# Fitting an antibody to the helical face of a protein adenylyltransferase

How do you bind a surface where greasy side chains sit right beside charged ones? Burying hydrocarbon is favorable, but stripping water from a charge is costly. That is our problem on this protein adenylyltransferase, whose largely helical site mixes leucines and aromatic rings with carboxylates and arginines.

Here is the target: MDALSLLREHEPELKKRFSVAKIGIFGSFSRREERLDSDVDILVTFQEGKKTFDNFMGTKFYLEDLFQRKVDLVTDAALKPLIREPILQEVVYA

And here is our starting antibody Fv: VH: QVQLVQSGAEVKKPGSSVKVSCKASGGTFSLHNYHWVRQAPGQGLEWIGRIFLALGEINYNQKFKGRATITADKSTSTAYMELSSLRSEDTAVYYCARLSIIEAAAMAYWGQGTLVTVSS VL: QIQLTQSPSSLSASVGDRVTITCSASSSLIRLYWYQQKPGKAPKAWIYYTSNLLSGVPSRFSGSGSGTDYTLTISSLQPEDFATYYCQQGDEYPYTFGGGTKVEIK

A model of the two together, with the target as the first chain:
């Protein structure tokens, strides 16, 4: 229920530890339609020059610990053209 | 200065129930994971279950499903674990613990433990 | 559920010794933790994600491993290190612990 509140509480640590620039939630948790087994869909951008494997995987594992479930972590650049604009309209940033 | 303060020791008869409380301070109660772990005298640690109020989740070790009930009261920042149909092998120290997300969801904060003795 | 087997169950050692404790998992893990427990006290989180020390844990402690095989090492044992050490997996519910390794004074 409070997925966005969880994310907002931890955004400062994500910025500090993994050089996150922006982070937001989309998909079923953004729409409050999540099931008990729903993955959490997260859109992230990193500071310039800081999109690294360690920062991406570190962010993913941190968020999985935070939400206690699998996280589908996606960068802006990884969004496929057909789904890009719908996702950008849906996302709620921390 | 996260603190978890548990209720006092209890002596129970077989077949009865016990409800252990865990009052939390330091942080927003509903945004944290509270776990219950027990330890029989001279034995190892055994996970009972957890509650995560933020997402409305409760999970039990199957061994205790049907006998253990984990609840929480936001207004008093208190988690509870009730174990019913007590047997002598349920004699143990019962701990509550909270995860630290910064330390990768380690159980970093522990109550002092509550000794529950089940004897005739 | 994931079974954790610790070895040895106990050991005796002297101050200054190098001590190694092992934890073997029945399946591959991402989330392997270590806890220290002294008699009459609650466990203390000690190492998270195999090798990361919690705040306040002395640098003589280290953890390593991957897949199913993990170790906790104390490079030079100190008097305050005599305790029981438990591994714990956090990959799936129910969380499970190893049986513990008691480190005693020789």
């Amino acid at each position: 229920m409070d997925a966005l509140s969880l994310l907002r509480e931890h955004e400062p640590e994500l910025k500090k530890r993994f050089s996150v620039a922006k982070i937001g939630i989309f998909g079923s948790f953004s729409r409050r339609e999540e099931r008990l087994d729903s993955d959490v869909d997260i859109l992230v951008t990193f500071q310039e020059g800081k999109k690294t494997f360690d920062n991406f995987m570190g962010t993913k594992f941190y968020l999985e610990d935070l939400f206690q479930r699998k996280v589908d972590l996606v960068t802006d650049a990884a969004l496929k053209p057909l789904i890009r604009e719908p996702i950008l309209q849906e996302v709620v940033y921390a | 200065q996260v603190q978890l303060v548990q209720s006092g020791a209890e002596v129970k008869k077989p077949g009865s129930s016990v409800k252990v409380s865990c009052k939390a301070s330091g942080g927003t109660f509903s945004l944290h994971n509270y776990h219950w772990v027990r330890q029989a005298p001279g034995q190892g640690l055994e996970w009972i279950g957890r509650i995560f109020l933020a997402l409305g989740e409760i999970n039990y070790n199957q061994k205790f499903k049907g006998r253990a009930t984990i609840t929480a009261d936001k207004s008093t920042s208190t988690a509870y674990m009730e174990l019913s149909s007590l047997r002598s092998e349920d004699t143990a120290v019962y701990y509550c613990a909270r995860l630290s997300i910064i330390e990768a969801a380690a159980m970093a904060y522990w109550g002092q433990g509550t000794l529950v003795t089940v004897s005739s | 559920q994931i079974q954790l087997t610790q070895s040895p169950s106990s050991l005796s050692a002297s101050v200054g010794d190098r001590v190694t404790i092992t934890c073997s998992a029945s399946s591959s893990l991402i989330r392997l933790y270590w806890y220290q427990q002294k008699p009459g006290k609650a466990p203390k989180a000690w190492i998270y994600y195999t090798s990361n020390l919690l705040s306040g844990v002395p640098s003589r402690f280290s953890g390593s491993g991957s897949g199913t095989d993990y170790t906790l090492t104390i490079s030079s044992l100190q008097p305050e290190d005599f305790a029981t050490y438990y591994c714990q997996q956090g990959d799936e519910y129910p969380y499970t612990f190893g049986g513990g390794t008691k480190v005693e004074i020789k």

Every structure and binding effect I describe is computed, and none is measured. HC and LC mark the antibody's heavy and light chains, and residues without either label belong to the target. Numbering runs sequentially along each chain.

At the start, the heavy chain covers Leu6, Tyr62, Leu66 and Phe67, while the light chain meets Glu64, Asp65 and Gln68. Each variant makes one replacement in the best design so far, which I call the parent sequence.

## 1. Tyrosine in place of LC Arg31

We begin in CDR-L1, where LC Arg31 forms salt bridges with Glu64 and Asp65. Engineered into the parent sequence, tyrosine is predicted to loosen binding drastically. No reliable bound structure emerges, but a neutral ring presumably cannot stand in for a cation between two carboxylates. We keep arginine.

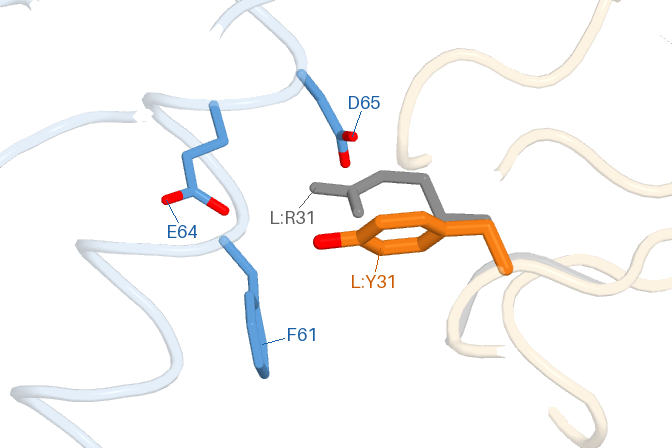
Tyrosine (orange) in place of LC Arg31 (gray), laid onto the parent's pose, with target Phe61, Glu64 and Asp65 in blue. Only one of the repeated predictions is pictured each time, with dashes for its possible hydrogen bonds; only those that persist from model to model count as bonds in the text.

## 2. Arginine in place of LC Ile30

Next door, LC Ile30 makes no lasting contact with the target. With arginine here, the prediction is a better binder than the parent sequence. The new side chain lies against Phe61 and pairs with Glu64, so both its hydrocarbon stem and its charged tip probably help. Elsewhere, HC Ile101 gains contact with Asp65, and LC Tyr95 loses its hydrogen bond to Gln68. We carry this replacement forward.

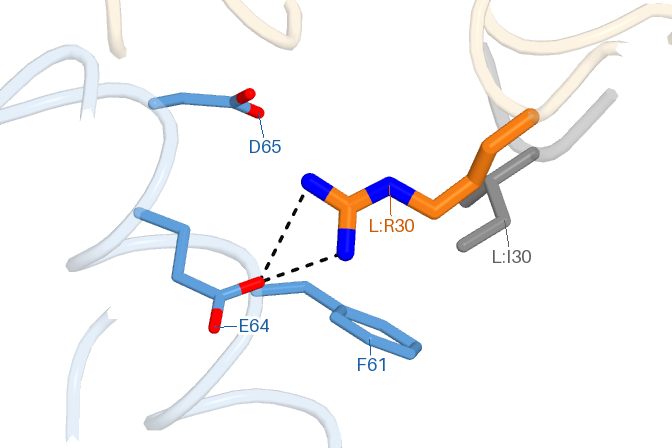
Arginine in place of LC Ile30, with target Phe61, Glu64 and Asp65.

## 3. Histidine in place of HC Glu57

Over in CDR-H2, HC Glu57 makes a salt bridge with Arg69, on a target loop. Computed affinity with histidine stands below the parent's. Histidine touches Leu36 and hydrogen-bonds to Arg69, and the LC Tyr95 bond to Gln68 returns. Apparently these don't repay the lost charge pairing, so glutamate stays.

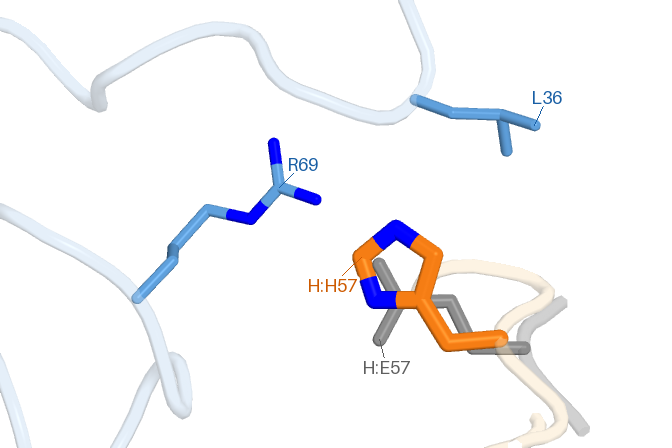
Histidine in place of HC Glu57, with target Leu36 and Arg69.

## 4. Glutamate in place of LC Arg30

Now we reverse the charge of the residue that meets Phe61 and Glu64. Here's my read on the prediction: probably a loss in affinity. Glutamate finds a salt bridge with Lys70, but it sits near Glu64, and repulsion likely outweighs that gain. HC Ile101 also leaves Asp65, while LC Tyr95 regains Gln68. We keep arginine.

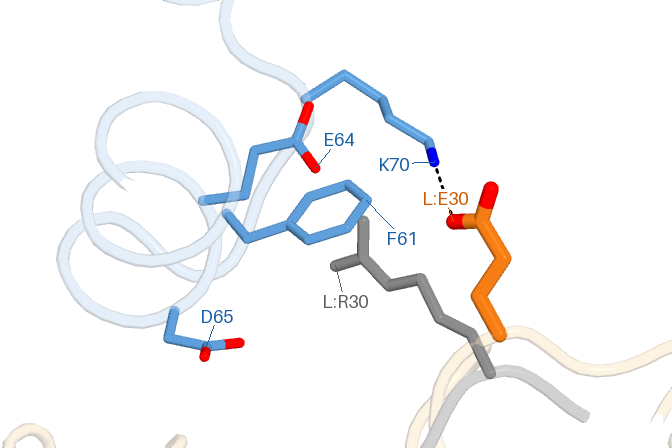
Glutamate in place of LC Arg30, with target Phe61, Glu64, Asp65 and Lys70.

## 5. Glutamate in place of HC Ile102

In CDR-H3, HC Ile102 rests against Glu13, and its backbone hydrogen-bonds to Arg17. Built into the parent sequence, glutamate roughly preserves modelled binding. Both contacts survive, which suggests that the backbone matters more here than the side chain. With no clear gain, isoleucine stays.

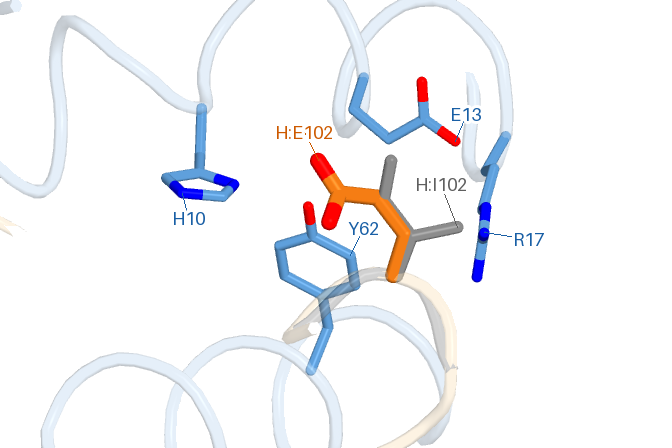
Glutamate in place of HC Ile102, with target His10, Glu13, Arg17 and Tyr62.

## 6. Leucine in place of HC Phe52

The ring of HC Phe52, in CDR-H2, nestles against Leu6, Phe67 and Gln68. Leucine in this spot: by prediction, a far poorer binder. The complex cannot be modelled with confidence, so I can only infer that being hydrophobic is insufficient and that the broad, flat ring matters. Phenylalanine remains.

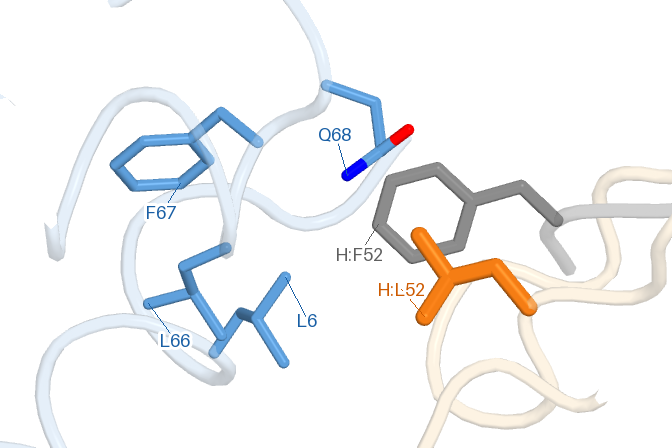
Leucine in place of HC Phe52, with target Leu6, Leu66, Phe67 and Gln68.

## 7. Valine in place of HC Ala104

HC Ala104, in CDR-H3, only grazes Asp65. Predicted affinity with valine falls far below that of the parent sequence, and there is no trustworthy pose to inspect. Valine branches right beside the backbone, where it may crowd the interface or distort the loop. We set it aside.

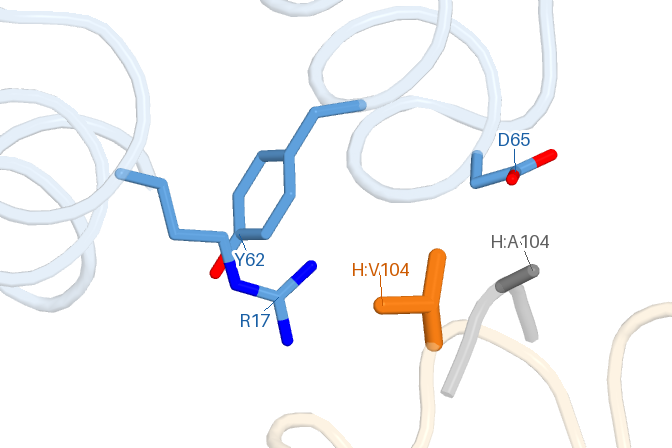
Valine in place of HC Ala104, with target Arg17, Tyr62 and Asp65.

## 8. Aspartate in place of HC Glu57

This replacement shortens the acidic partner of Arg69 by one methylene. My reading of the calculation is a probable gain in affinity. The salt bridge persists, and LC Tyr95 recovers its hydrogen bond to Gln68. Perhaps the shorter side chain gives up less freedom in making the same ion pair. Aspartate joins the parent sequence.

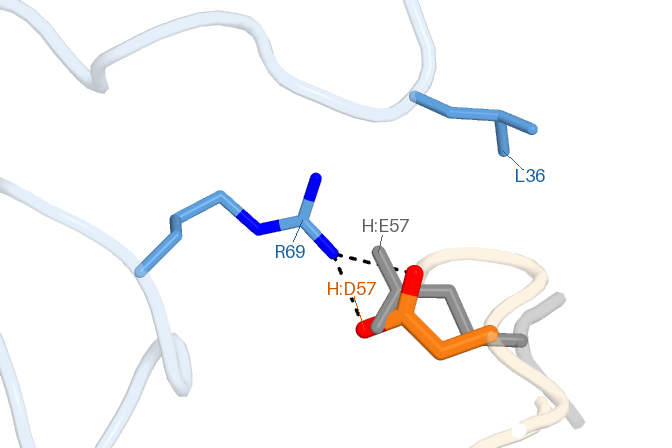
Aspartate in place of HC Glu57, with target Leu36 and Arg69.

## 9. Glycine in place of HC Ala104

We return to the alanine that brushes Asp65 and remove its methyl group. Introduced into the parent sequence, glycine is predicted to tighten binding. It too hardly reaches Asp65, and LC Tyr95 loses its bond to Gln68, so the contacts don't explain the result. Glycine may relieve crowding or let the loop relax. We carry it forward.

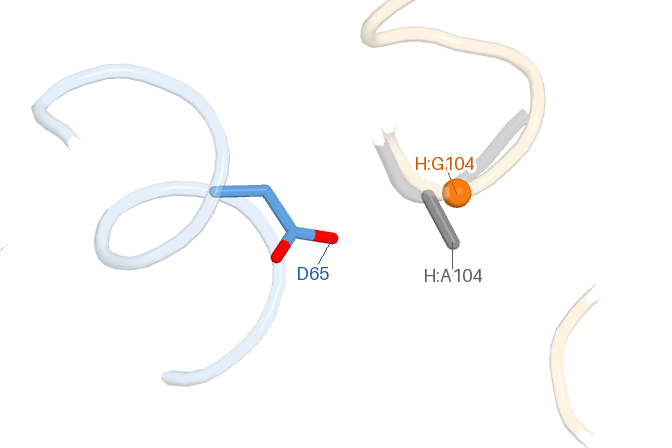
Glycine in place of HC Ala104, with target Asp65.

## 10. Glutamate in place of HC Asp57

With that glycine present, we lengthen the salt-bridge partner of Arg69 again. Glutamate back in the binder: an expected step down in affinity. The bridge holds, but the parent's contacts of HC Leu55 with Arg69 and HC Ile102 with Tyr62 disappear. Since the charge is unchanged, I suspect that length affects how the surrounding surfaces meet. Aspartate stays.

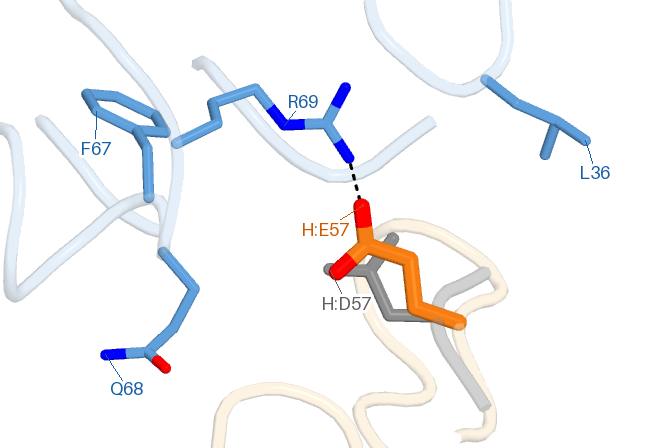
Glutamate in place of HC Asp57, with target Leu36, Phe67, Gln68 and Arg69.

## 11. Asparagine in place of HC Leu55

HC Leu55, in CDR-H2, sits among Ala3, Leu6, Phe67 and Arg69. Computed affinity with asparagine stands far below the parent's, and the bound arrangement is uncertain. The two side chains are similar in size, so the likely cost is putting a polar amide against a mostly greasy patch. We keep leucine.

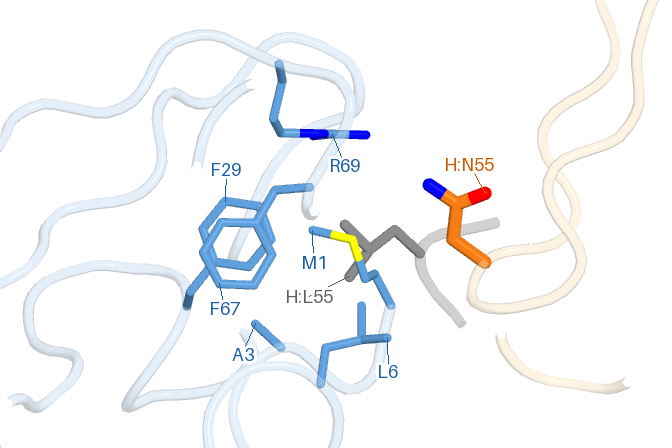
Asparagine in place of HC Leu55, with target Ala3, Leu6, Phe67 and Arg69.

## 12. Arginine in place of HC Phe52

Now the ring that contacts Leu6, Phe67 and Gln68 gives way to a long, flat-tipped cation. Here's my read: a large predicted loss in affinity. No convincing complex appears. Burying charge beside hydrophobic residues, with Arg69 nearby, is plausibly expensive. Phenylalanine stays.

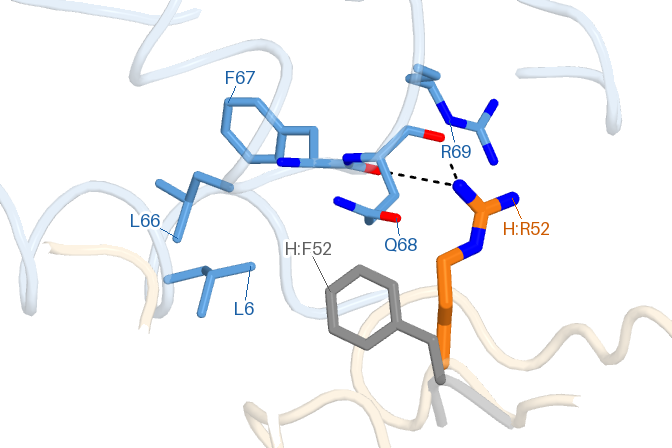
Arginine in place of HC Phe52, with target Leu6, Leu66, Phe67, Gln68 and Arg69.

## 13. Tyrosine in place of HC Leu55

What about an aromatic ring where leucine meets Ala3, Leu6, Phe67 and Arg69? Placed in the parent sequence, tyrosine loosens modelled binding. It trades Ala3 for Met1 and keeps the other partners. Meanwhile HC Leu31 reaches Asp2, HC Asn33 settles against Gln68, and HC Ile102 leaves Tyr62. The bulkier ring seems to shift the overall fit, and we retain leucine.

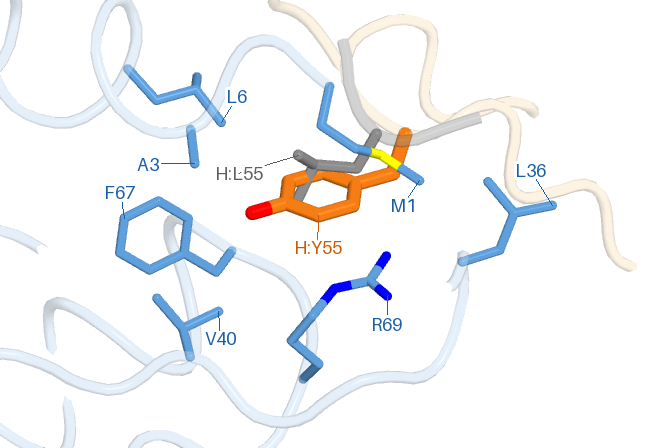
Tyrosine in place of HC Leu55, with target Met1, Ala3, Leu6, Phe67 and Arg69.

## 14. Arginine in place of HC Gly104

HC Gly104 just skims the acidic Asp65. Arginine at this position: likely a poorer binder, by the computation. It does lie against Tyr62 and Asp65, form a salt bridge with Asp65 and hydrogen-bond to the Phe61 backbone. But it also approaches the positive Arg17, while HC Ile101 loses Asp65 and HC Ile102 loses Tyr62. Repulsion and disturbed packing probably dominate, even with LC Tyr95 bonded to Gln68 again. Glycine stays.

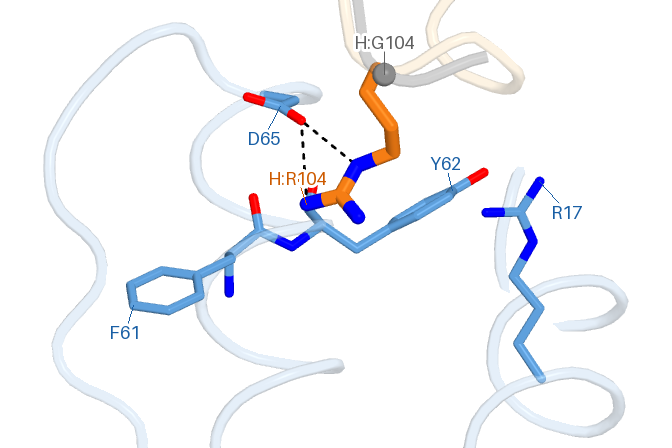
Arginine in place of HC Gly104, with target Arg17, Phe61, Tyr62 and Asp65.

## 15. Histidine in place of HC Gly104

At the same glancing contact with Asp65, we try a mostly neutral ring. Expected affinity with histidine lies below that of the parent sequence. Hydrogen bonds form from the histidine to Arg17, from LC Tyr95 to Gln68, and between the backbones of HC Ala54 and Asp2. Yet HC Ile101 and HC Ile102 again lose Asp65 and Tyr62, which suggests that bulk here unseats the loop. We keep glycine.

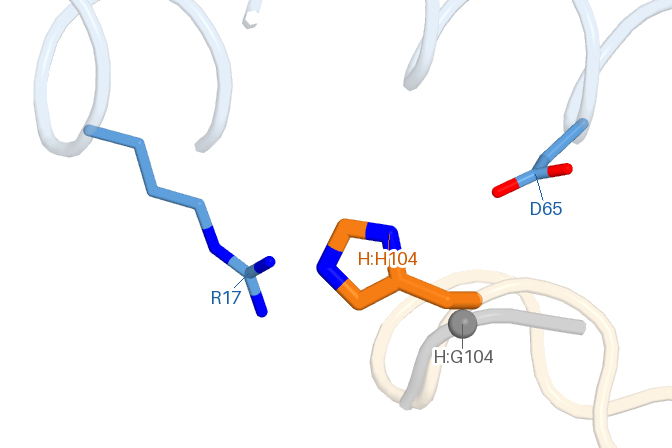
Histidine in place of HC Gly104, with target Arg17 and Asp65.

## 16. Glycine in place of HC Asn33

In CDR-H1, HC Asn33 makes only marginal contact with Gln68. I read the prediction for glycine as a severe loss in affinity. Glycine has no persistent target contact, and HC Leu55 comes away from Leu6. Those changes hardly account for so large an effect; asparagine may support the shape of the neighboring loops. It stays.

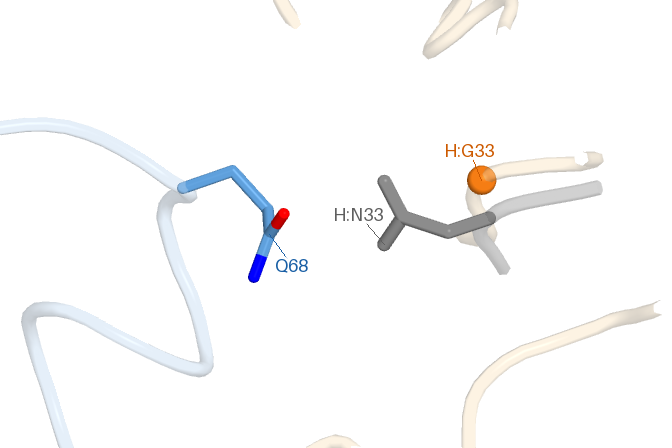
Glycine in place of HC Asn33, with target Gln68.

## 17. Proline in place of HC Leu99

HC Leu99, at the base of CDR-H3, also lightly touches Gln68. Engineered into the parent sequence, proline is predicted to weaken binding. It makes no regular contact itself, while HC Phe52 loses Gln68 and HC Ile101 loses Asp65. Its constrained backbone may reshape the loop and move its neighbors. We keep leucine.

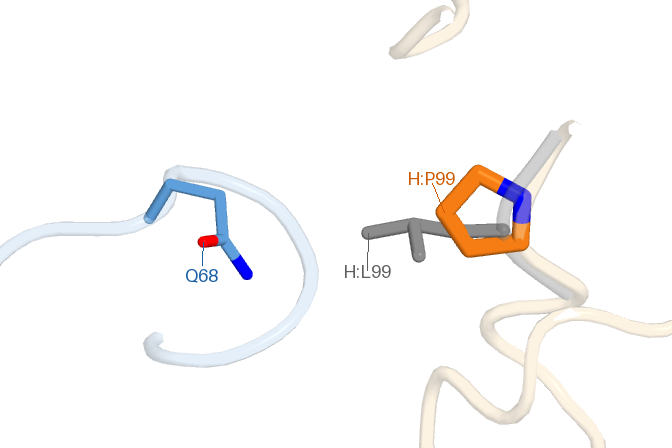
Proline in place of HC Leu99, with target Gln68.

## What this target wants

The best design overall carries arginine in place of LC Ile30, aspartate in place of HC Glu57 and glycine in place of HC Ala104. It is predicted to bind far better than the start, with a confidently modelled interface.

Here is its sequence: VH: QVQLVQSGAEVKKPGSSVKVSCKASGGTFSLHNYHWVRQAPGQGLEWIGRIFLALGDINYNQKFKGRATITADKSTSTAYMELSSLRSEDTAVYYCARLSIIEGAAMAYWGQGTLVTVSS VL: QIQLTQSPSSLSASVGDRVTITCSASSSLRRLYWYQQKPGKAPKAWIYYTSNLLSGVPSRFSGSGSGTDYTLTISSLQPEDFATYYCQQGDEYPYTFGGGTKVEIK

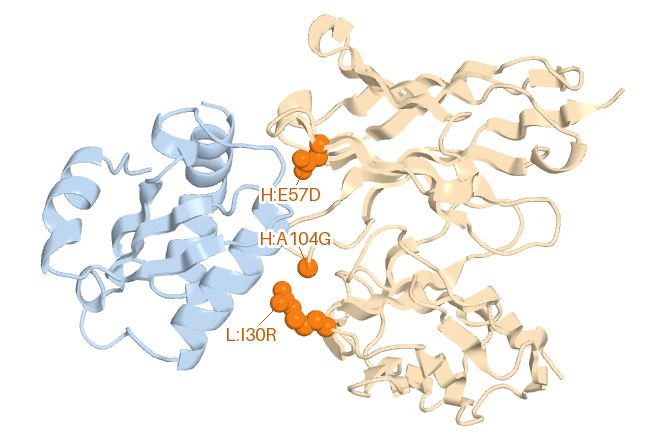
The final complex, with the target pale blue, the binder pale orange and the side chains that differ from the start as orange spheres.

The predictions favor a closely fitted hydrophobic center, with the ring of HC Phe52 and the aliphatic HC Leu55 against Leu6 and Phe67. Around it they favor complementary charges: LC Arg30 and LC Arg31 for Glu64 and Asp65, and the short HC Asp57 for Arg69. HC Ile101 covers Tyr62 and Leu66, and LC Tyr49 and LC Tyr93 hydrogen-bond to Asp65 and Gln68, though no variant tests these three. HC Ile102 offers its backbone to Arg17 and tolerates a change to glutamate.

The predictions also favor HC Gly104, HC Asn33 and HC Leu99, which scarcely meet the target and probably matter through loop shape. They argue against polar or ill-fitting side chains in the center, against giving up the charge pairs around it, and against bulk at HC position 104, even when that bulk brings new hydrogen bonds.